A tryptophan on a loop is the most distinctive residue of this site on an ATP-dependent DNA ligase from Streptomyces. Its broad indole ring shares the surface with a histidine, a run of threonines and several arginines.

Target sequence: MRETTEAIVGAVTGALAAPRSLLLGRYDERGRLQYTGRTTTLTQTASSTVAGLLAPAGPGHPWTGWSFSAGWGTRETLDVTLVRPELVVEVGADVARDAAGRWRHPARLHRPRTDLSPTDVPLLTLP

Starting binder, a helical protein of 88 residues: SREEAIRELEEVLKKFLEYVKTKDVELYEEIIESIYDITEEYGLLPKEERIFDVMKDLEDEFQKLGGKEKYVEEMERKFRERIEKVLQ

Structure prediction before any mutation:
């Protein structure tokens, strides 16, 4: 059966009102929001749903000044809009992780989890 | 069927080799979604990570050969051979 996992939305690509993909994180044991990976392009329906659940980042967002790789085999970085790290989502398929604990490939969004808060998301543990 | 899945994955490889040349992020994401769709449709979960590994290995090999069009048929042949093993 398809496995899912939870993560916290920390940023989006595209417009905040119409996000194209989600950049996801988990807190580590030190309370830092670590980047774990991103979704593939959202469906139009998923984008509309998520847009209604996001809020723009305030000052001091933990990813301020970070760069995020655009993908496999490229040096390009993504243009992102930071959002308050409050929305929890499920992503489909258990994605293999690299040595830094980041997903090797984008994951498919399964659904938002408005019933969860960031404290419900398992902490990131590095190998 | 297994053969139908392989043929669909071969079409995905063609898109992937185009991605290697263009680095189009939208094409990359289309490829990833196609692999998820194929593995779900043909009951191949959780084999999608092994399929991604085959494609990544072939990208590395293709790049070492300069990414030249004359090597595309060789990459397609290797892909089919390796995917057949994954789907066994």
């Amino acid at each position: 059966m398809r496995e899912t996992t939870e993560a916290i939305v920390g940023a989006v690509t595209g417009a905040l009102a119409a996000p194209r993909s989600l950049l996801l994180g988990r807190y580590d044991e030190r309370g830092r929001l670590q980047y774990t990976g991103r979704t593939t392009t959202l469906t139009q329906t998923a984008s509309s749903t998520v847009a209604g659940l996001l809020a723009p980042a305030g000052p001091g967002h933990p990813w301020t000044g970070w760069s995020f790789s655009a993908g496999w085999g490229t040096r390009e970085t993504l243009d992102v809009t930071l959002v308050r790290p409050e929305l929890v989502v499920e992503v489909g398929a258990d994605v293999a992780r690299d040595a830094a604990g980041r997903w090797r490939h984008p994951a498919r969004l399964h659904r938002p989890r408005t019933d969860l808060s960031p404290t419900d998301v398992p902490l990131l543990t590095l190998p | 069927s297994r053969e139908e899945a392989i043929r669909e994955l071969e079409e995905v490889l063609k898109k992937f080799l185009e991605y290697v040349k263009t680095k189009d992020v939208e094409l990359y994401e289309e490829i990833i979604e196609s692999i998820y769709d194929i593995t779900e449709e043909y009951g191949l979960l959780p084999k999608e990570e092994r399929i991604f590994d085959v494609m990544k290995d072939l990208e590395d090999e293709f790049q070492k050969l300069g990414g030249k069009e004359k090597y595309v048929e060789e990459m397609e042949r290797k892909f089919r051979e390796r995917i057949e093993k994954v789907l066994q």

All structures here are computed, and every effect on binding is a prediction drawn from them rather than a measurement. Each variant makes its swaps in the template, the best binder so far.

## Variant 1: E33N/E49D

E33N/E49D is expected to leave the complex about as stable as before. On binder helix 2, N33 gives up a salt bridge to target R108 but still hydrogen-bonds to it and to target T40. On helix 3, D49 keeps the hydrogen bond to the target's A96 backbone and adds one to H105. These bonds may cover the loss, and the template stays.

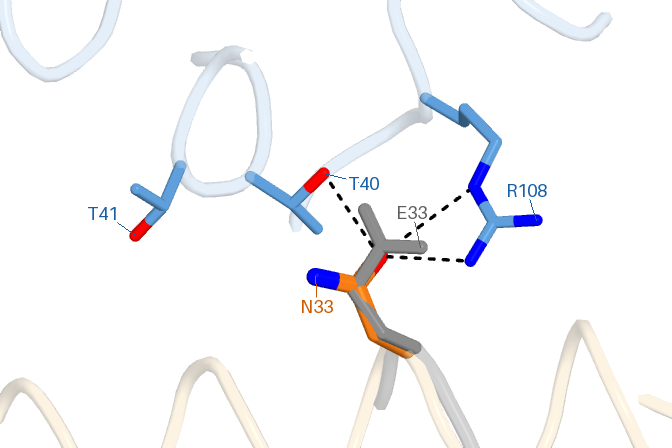
E33N beside target T40, T41 and R108, with the old side chain gray, the new one orange and target residues blue. The close-ups each come from a single predicted structure, whose polar contacts are dashed; the text goes by what most predictions agree on, which may be fewer bonds.

## Variant 2: F52N

The F52N variant is predicted to bind less tightly than the template. F52, on helix 3, rests against target H105, and with asparagine there the binder cannot be placed reliably. A small polar amide probably cannot replace the ring's packing surface. F52 is retained.

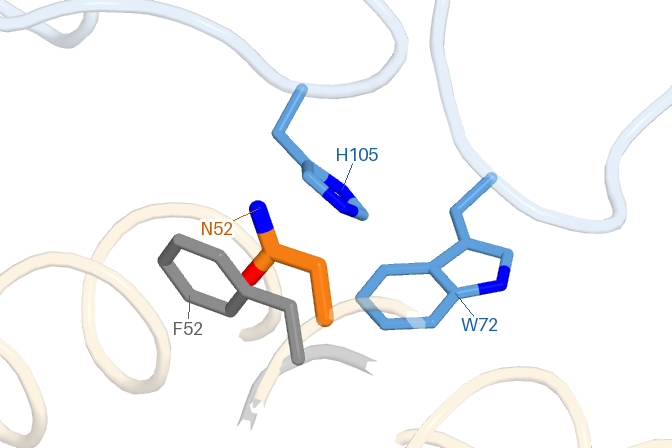
F52N laid onto the template's pose, near target W72 and H105.

## Variant 3: I32K/F52D

I32K/F52D reduces predicted engagement of the target. In the template, I32 on helix 2 lies against target T40, and F52 against target H105. The variant has no dependable pose. Putting charges at these packing positions is plausibly costly, though the swaps cannot be judged separately. Neither is kept.

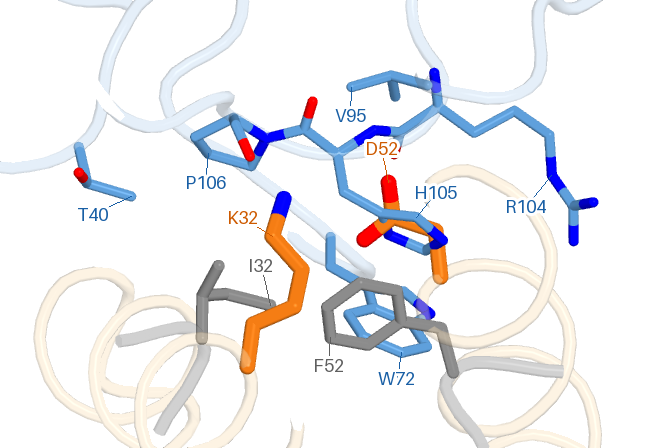
I32K/F52D laid onto the template's pose, with target T40, W72, H105 and P106.

## Variant 4: E29D

In the E29D variant, computed recognition of the target is far better. E29, on helix 2, forms salt bridges with target R20 and R38. D29 keeps only the R38 bridge, preserves the hydrogen bonds to the backbone and side chain of target T41, and packs against T41 as well as T40.

Being a methylene shorter, aspartate may let the helix settle closer. In keeping with that, binder I32 now meets target P106, and binder T39 and the Y36 backbone hydrogen-bond to target R2. This variant becomes the template.

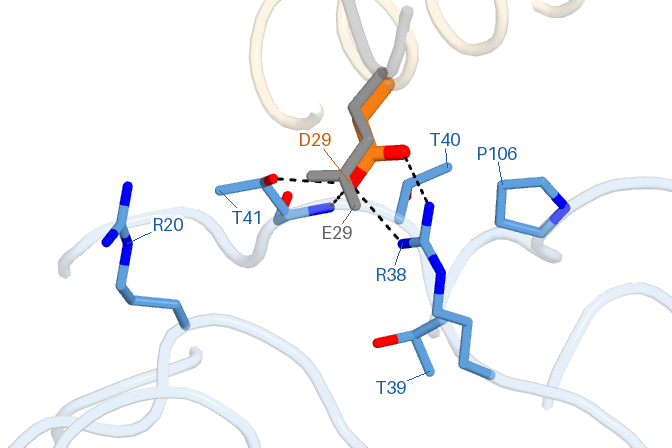
E29D among target R20, R38, T40 and T41.

## Variant 5: D29Q

Binding after D29Q is predicted to fall sharply. Q29 still touches target T40 and hydrogen-bonds to the target's T39 backbone, but the R38 salt bridge and the T41 bonds are gone. New packing by binder Y19, Y28 and Y36 does not compensate. Glutamine is both longer and neutral, and both differences probably count against it. D29 stays.

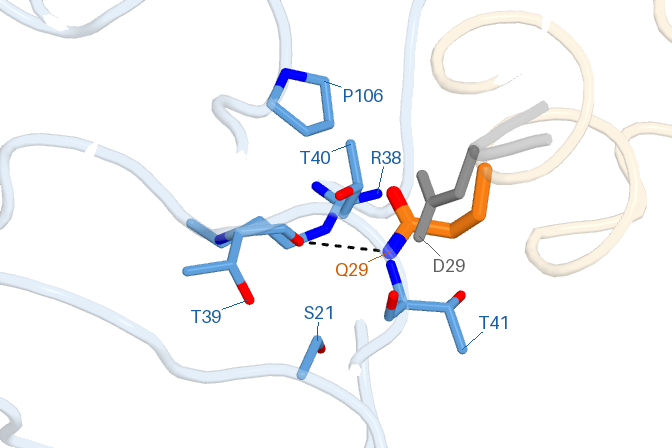
D29Q with target R38, T39, T40 and T41.

## Variant 6: Y28Q/E40D

Y28Q/E40D is expected to make little difference to the complex. On helix 2, Q28 trades the tyrosine's contact with target P106 for a hydrogen bond to R38 and packing against W72. D40 maintains the salt bridges to target R2 and R108, suggesting that a shorter acid reaches well enough. The template is unchanged.

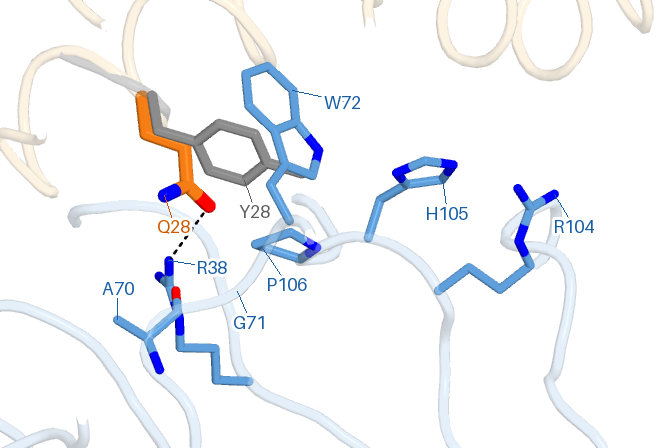
Y28Q with target R38, W72 and P106.

## Variant 7: D29Y/F52T

The D29Y/F52T variant should, by prediction, bind far less tightly than the template. No reliable pose emerges. The swaps remove both the carboxylate that engages target R38 and T41 and the ring that meets target H105. Either loss could be damaging, and both swaps are set aside.

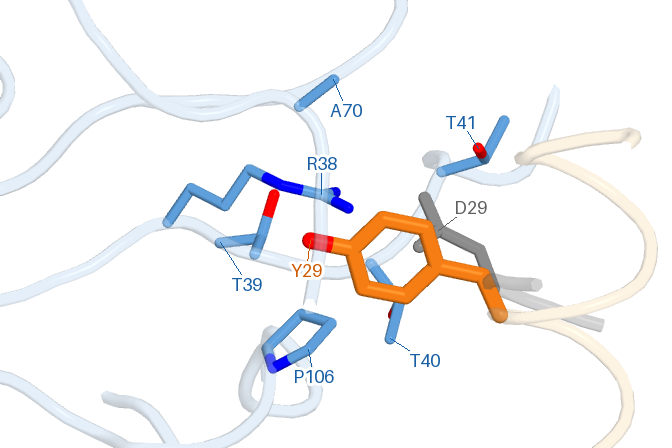
D29Y laid onto the template's pose, near target R38, T40 and T41.

## Variant 8: Y36W/E49K

Y36W/E49K lowers modelled engagement of the target. W36, on helix 2, spreads across more of the target, including T40, A93 and A107, but loses the tyrosine's hydrogen bonds to R2 and the P106 backbone. K49 gives up bonds to target A96 and H105 and brings a positive charge close to target R104. Repulsion is a plausible cause, though the bulkier ring may contribute. Neither swap goes forward.

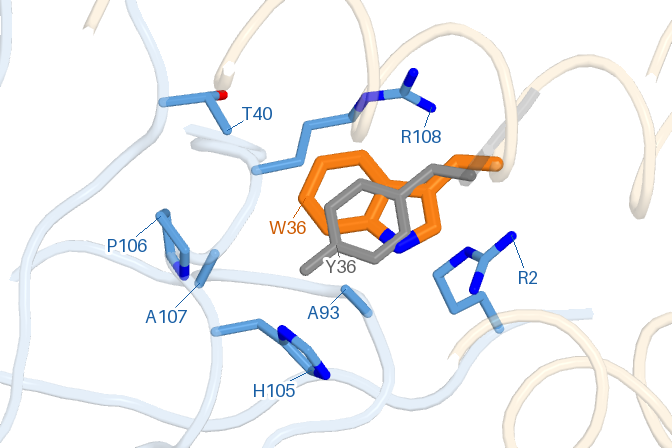
Y36W with target R2, T40, A93, P106, A107 and R108.

## Variant 9: F16V/E33D

In the F16V/E33D variant, predicted recognition is better. D33 preserves the glutamate's bonds to target T40 and R108, including the salt bridge, and adds packing against R108. Position 16, on helix 1, has no persistent target contact before or after. A compact acid may fit more snugly, but contacts elsewhere are both gained and lost, and an indirect effect of V16 cannot be excluded. Both swaps enter the template.

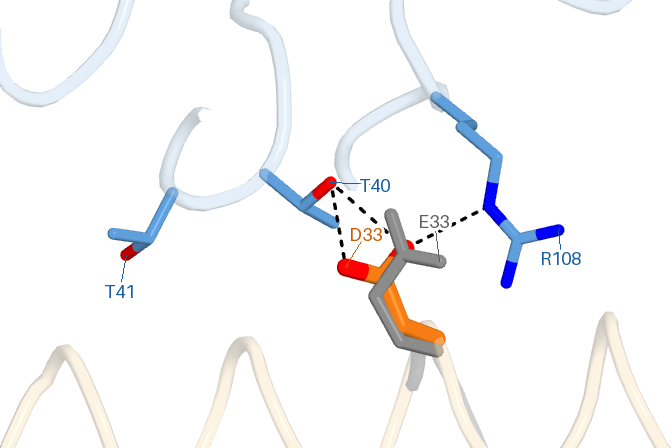
E33D beside target T40, T41 and R108.

## Variant 10: Y28F/D29Y

Computed binding after Y28F/D29Y is greatly reduced. In the template, Y28 lies against target W72 and P106 while D29 engages R38 and T41. The variant cannot be positioned with confidence. Since position 28 has already accepted glutamine, replacing the small acid with a bulky ring is the likelier cause. The template stands.

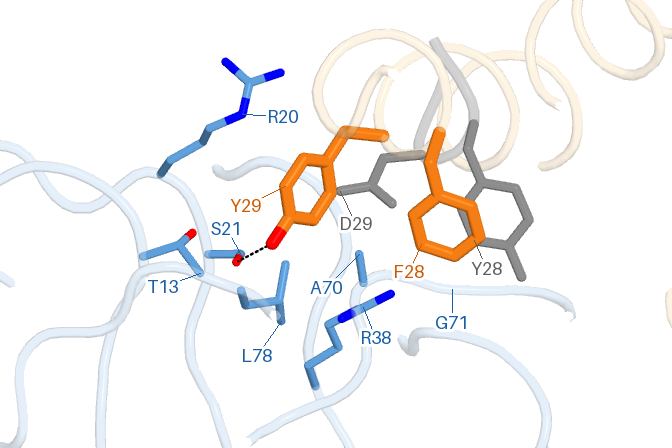
Y28F/D29Y with target R20, R38, A70 and G71.

## Variant 11: Y36F/E49D

Y36F/E49D is expected to leave the strength of the complex much the same. Without a hydroxyl, F36 loses the hydrogen bond to the target's P106 backbone, yet it stays against R2, A107 and R108 and also meets H105. D49 loses its links to target R104 and H105 and only grazes D94 and A96. These polar contacts appear dispensable here, but the swaps are not adopted.

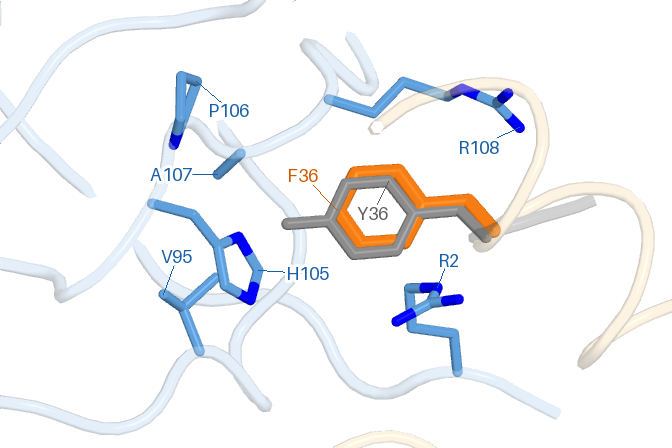
Y36F among target R2, H105, P106, A107 and R108.

## Variant 12: E59R

The E59R variant is predicted to bind about as well as the template. E59, on helix 3, only brushes target W72, whereas R59 lies against it and hydrogen-bonds to its backbone. Binder Y28, I31 and M55 also gain contacts with W72. The contacts do not explain why no benefit follows, and the swap is not kept.

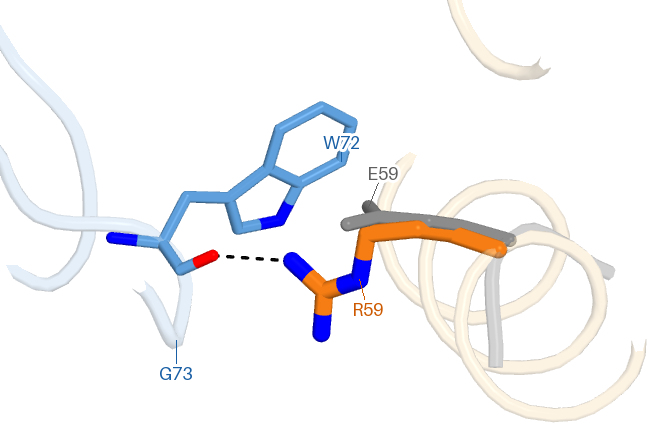
E59R beside target W72 and G73.

## Variant 13: D53T

With D53T, modelled engagement is comparable to the template's. The swap on helix 3 removes a salt bridge to target R104, and T53 finds no lasting partner. Binder T39 gains a hydrogen bond to target R2, so the bridge may be either minor or compensated. The template keeps D53.

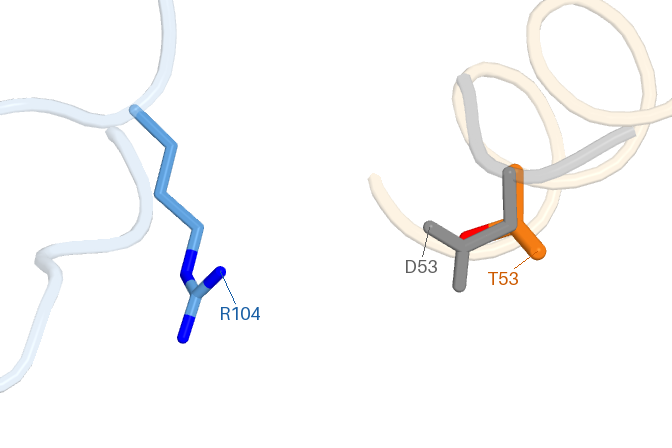
D53T near target R104.

## Variant 14: Y28L/P46E

In the Y28L/P46E variant, predicted recognition is intact. L28 stays against target W72 but leaves P106, which binder I32 now contacts. Position 46, on helix 3, makes no consistent target contact as either residue. An aromatic ring thus seems optional at 28. Neither swap is carried forward.

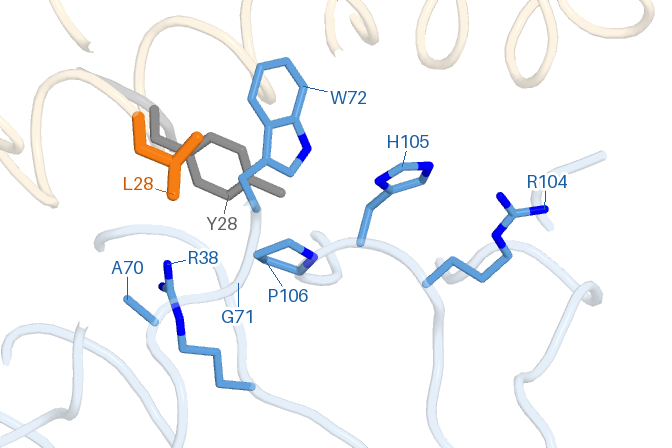
Y28L with target G71, W72, H105 and P106.

## Variant 15: E49M/F52T

Binding after E49M/F52T is predicted to be far weaker. M49 loses the glutamate's contacts with target A96, R104 and H105. T52 touches R104 and hydrogen-bonds to H105 in place of the ring's packing, while binder L45 and E48 lose hold of target R2. Given F52N, the missing ring probably contributes, although M49 may share responsibility. The template is retained.

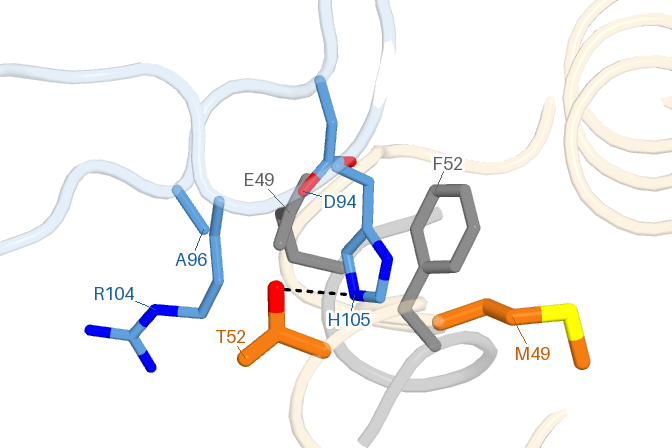
E49M/F52T near target D94, A96, R104 and H105, with the old binder laid onto the new pose.

## Variant 16: D37Y

D37Y is expected to leave the complex roughly as strong. D37, on helix 2, forms a salt bridge with target R108, which Y37 scarcely reaches. That arginine has another acidic partner in binder D33, which may make the bridge redundant. The swap is not taken up.

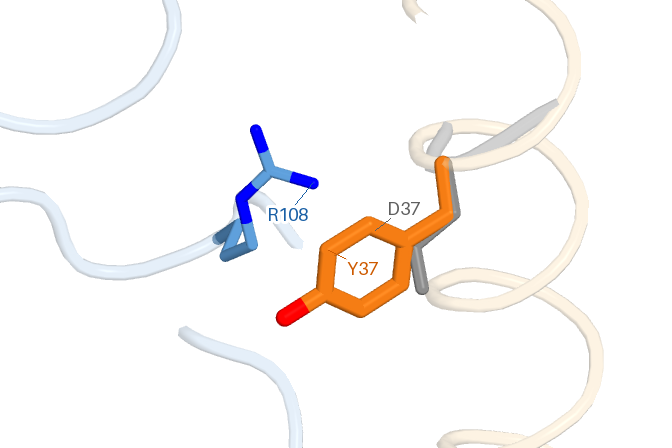
D37Y beside target R108.

## Variant 17: K56F/E59F

The K56F/E59F variant is predicted to bind more tightly than the template. On helix 3, F56 keeps the lysine's contact with target W72 and extends to H105. F59 lies against target W72 and G73, where glutamate made only a glancing contact with W72. Binder Y28 gains a hydrogen bond to H105, while E49 loses its links to R104 and H105.

The phenyl rings probably give the indole a better nonpolar surround, which would fit the lack of gain from a charged arginine at 59. Neither swap is tested alone, and both enter the template.

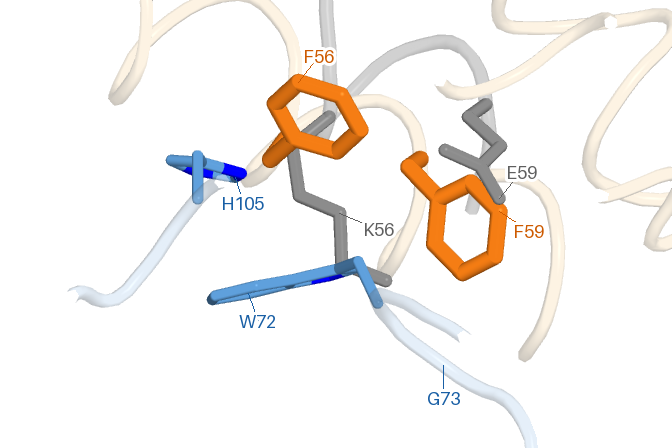
K56F/E59F with target W72, G73 and H105.

## The resulting design

The best design overall carries F16V/E29D/E33D/K56F/E59F. It is predicted to bind far better than the start, and its interface is modelled with confidence.

Final sequence: SREEAIRELEEVLKKVLEYVKTKDVELYDEIIDSIYDITEEYGLLPKEERIFDVMFDLFDEFQKLGGKEKYVEEMERKFRERIEKVLQ

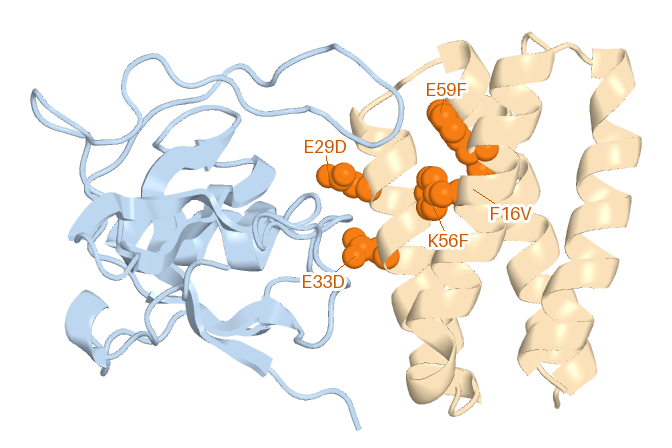
The whole final complex, with the target pale blue, the binder pale orange and the side chains that differ from the start as orange spheres.

## What the target wants

On binder helix 2, the predictions favor short acids facing the target's threonines and arginines. The clearest case is D29, which pairs with target R38 and hydrogen-bonds to T41, and fares far better than glutamate or glutamine. D33 plays a similar part at target T40 and R108, though its gain is seen only together with F16V. Binder I32 and a ring at 36, either tyrosine or phenylalanine, supply packing, while an acid at 40 bridges target R2 and R108.

On helix 3, they favor aromatic surface: F52 against target H105, and the F56/F59 pair around target W72. Binder positions 28, 37 and 53 are more forgiving, so a modelled contact is not always a necessary one.

The predictions argue against a longer or neutral side chain at binder position 29, and against a small polar or charged one at 52. Lysine at 32, tryptophan at 36, and lysine or methionine at 49 also warrant caution, although each appears only alongside another swap.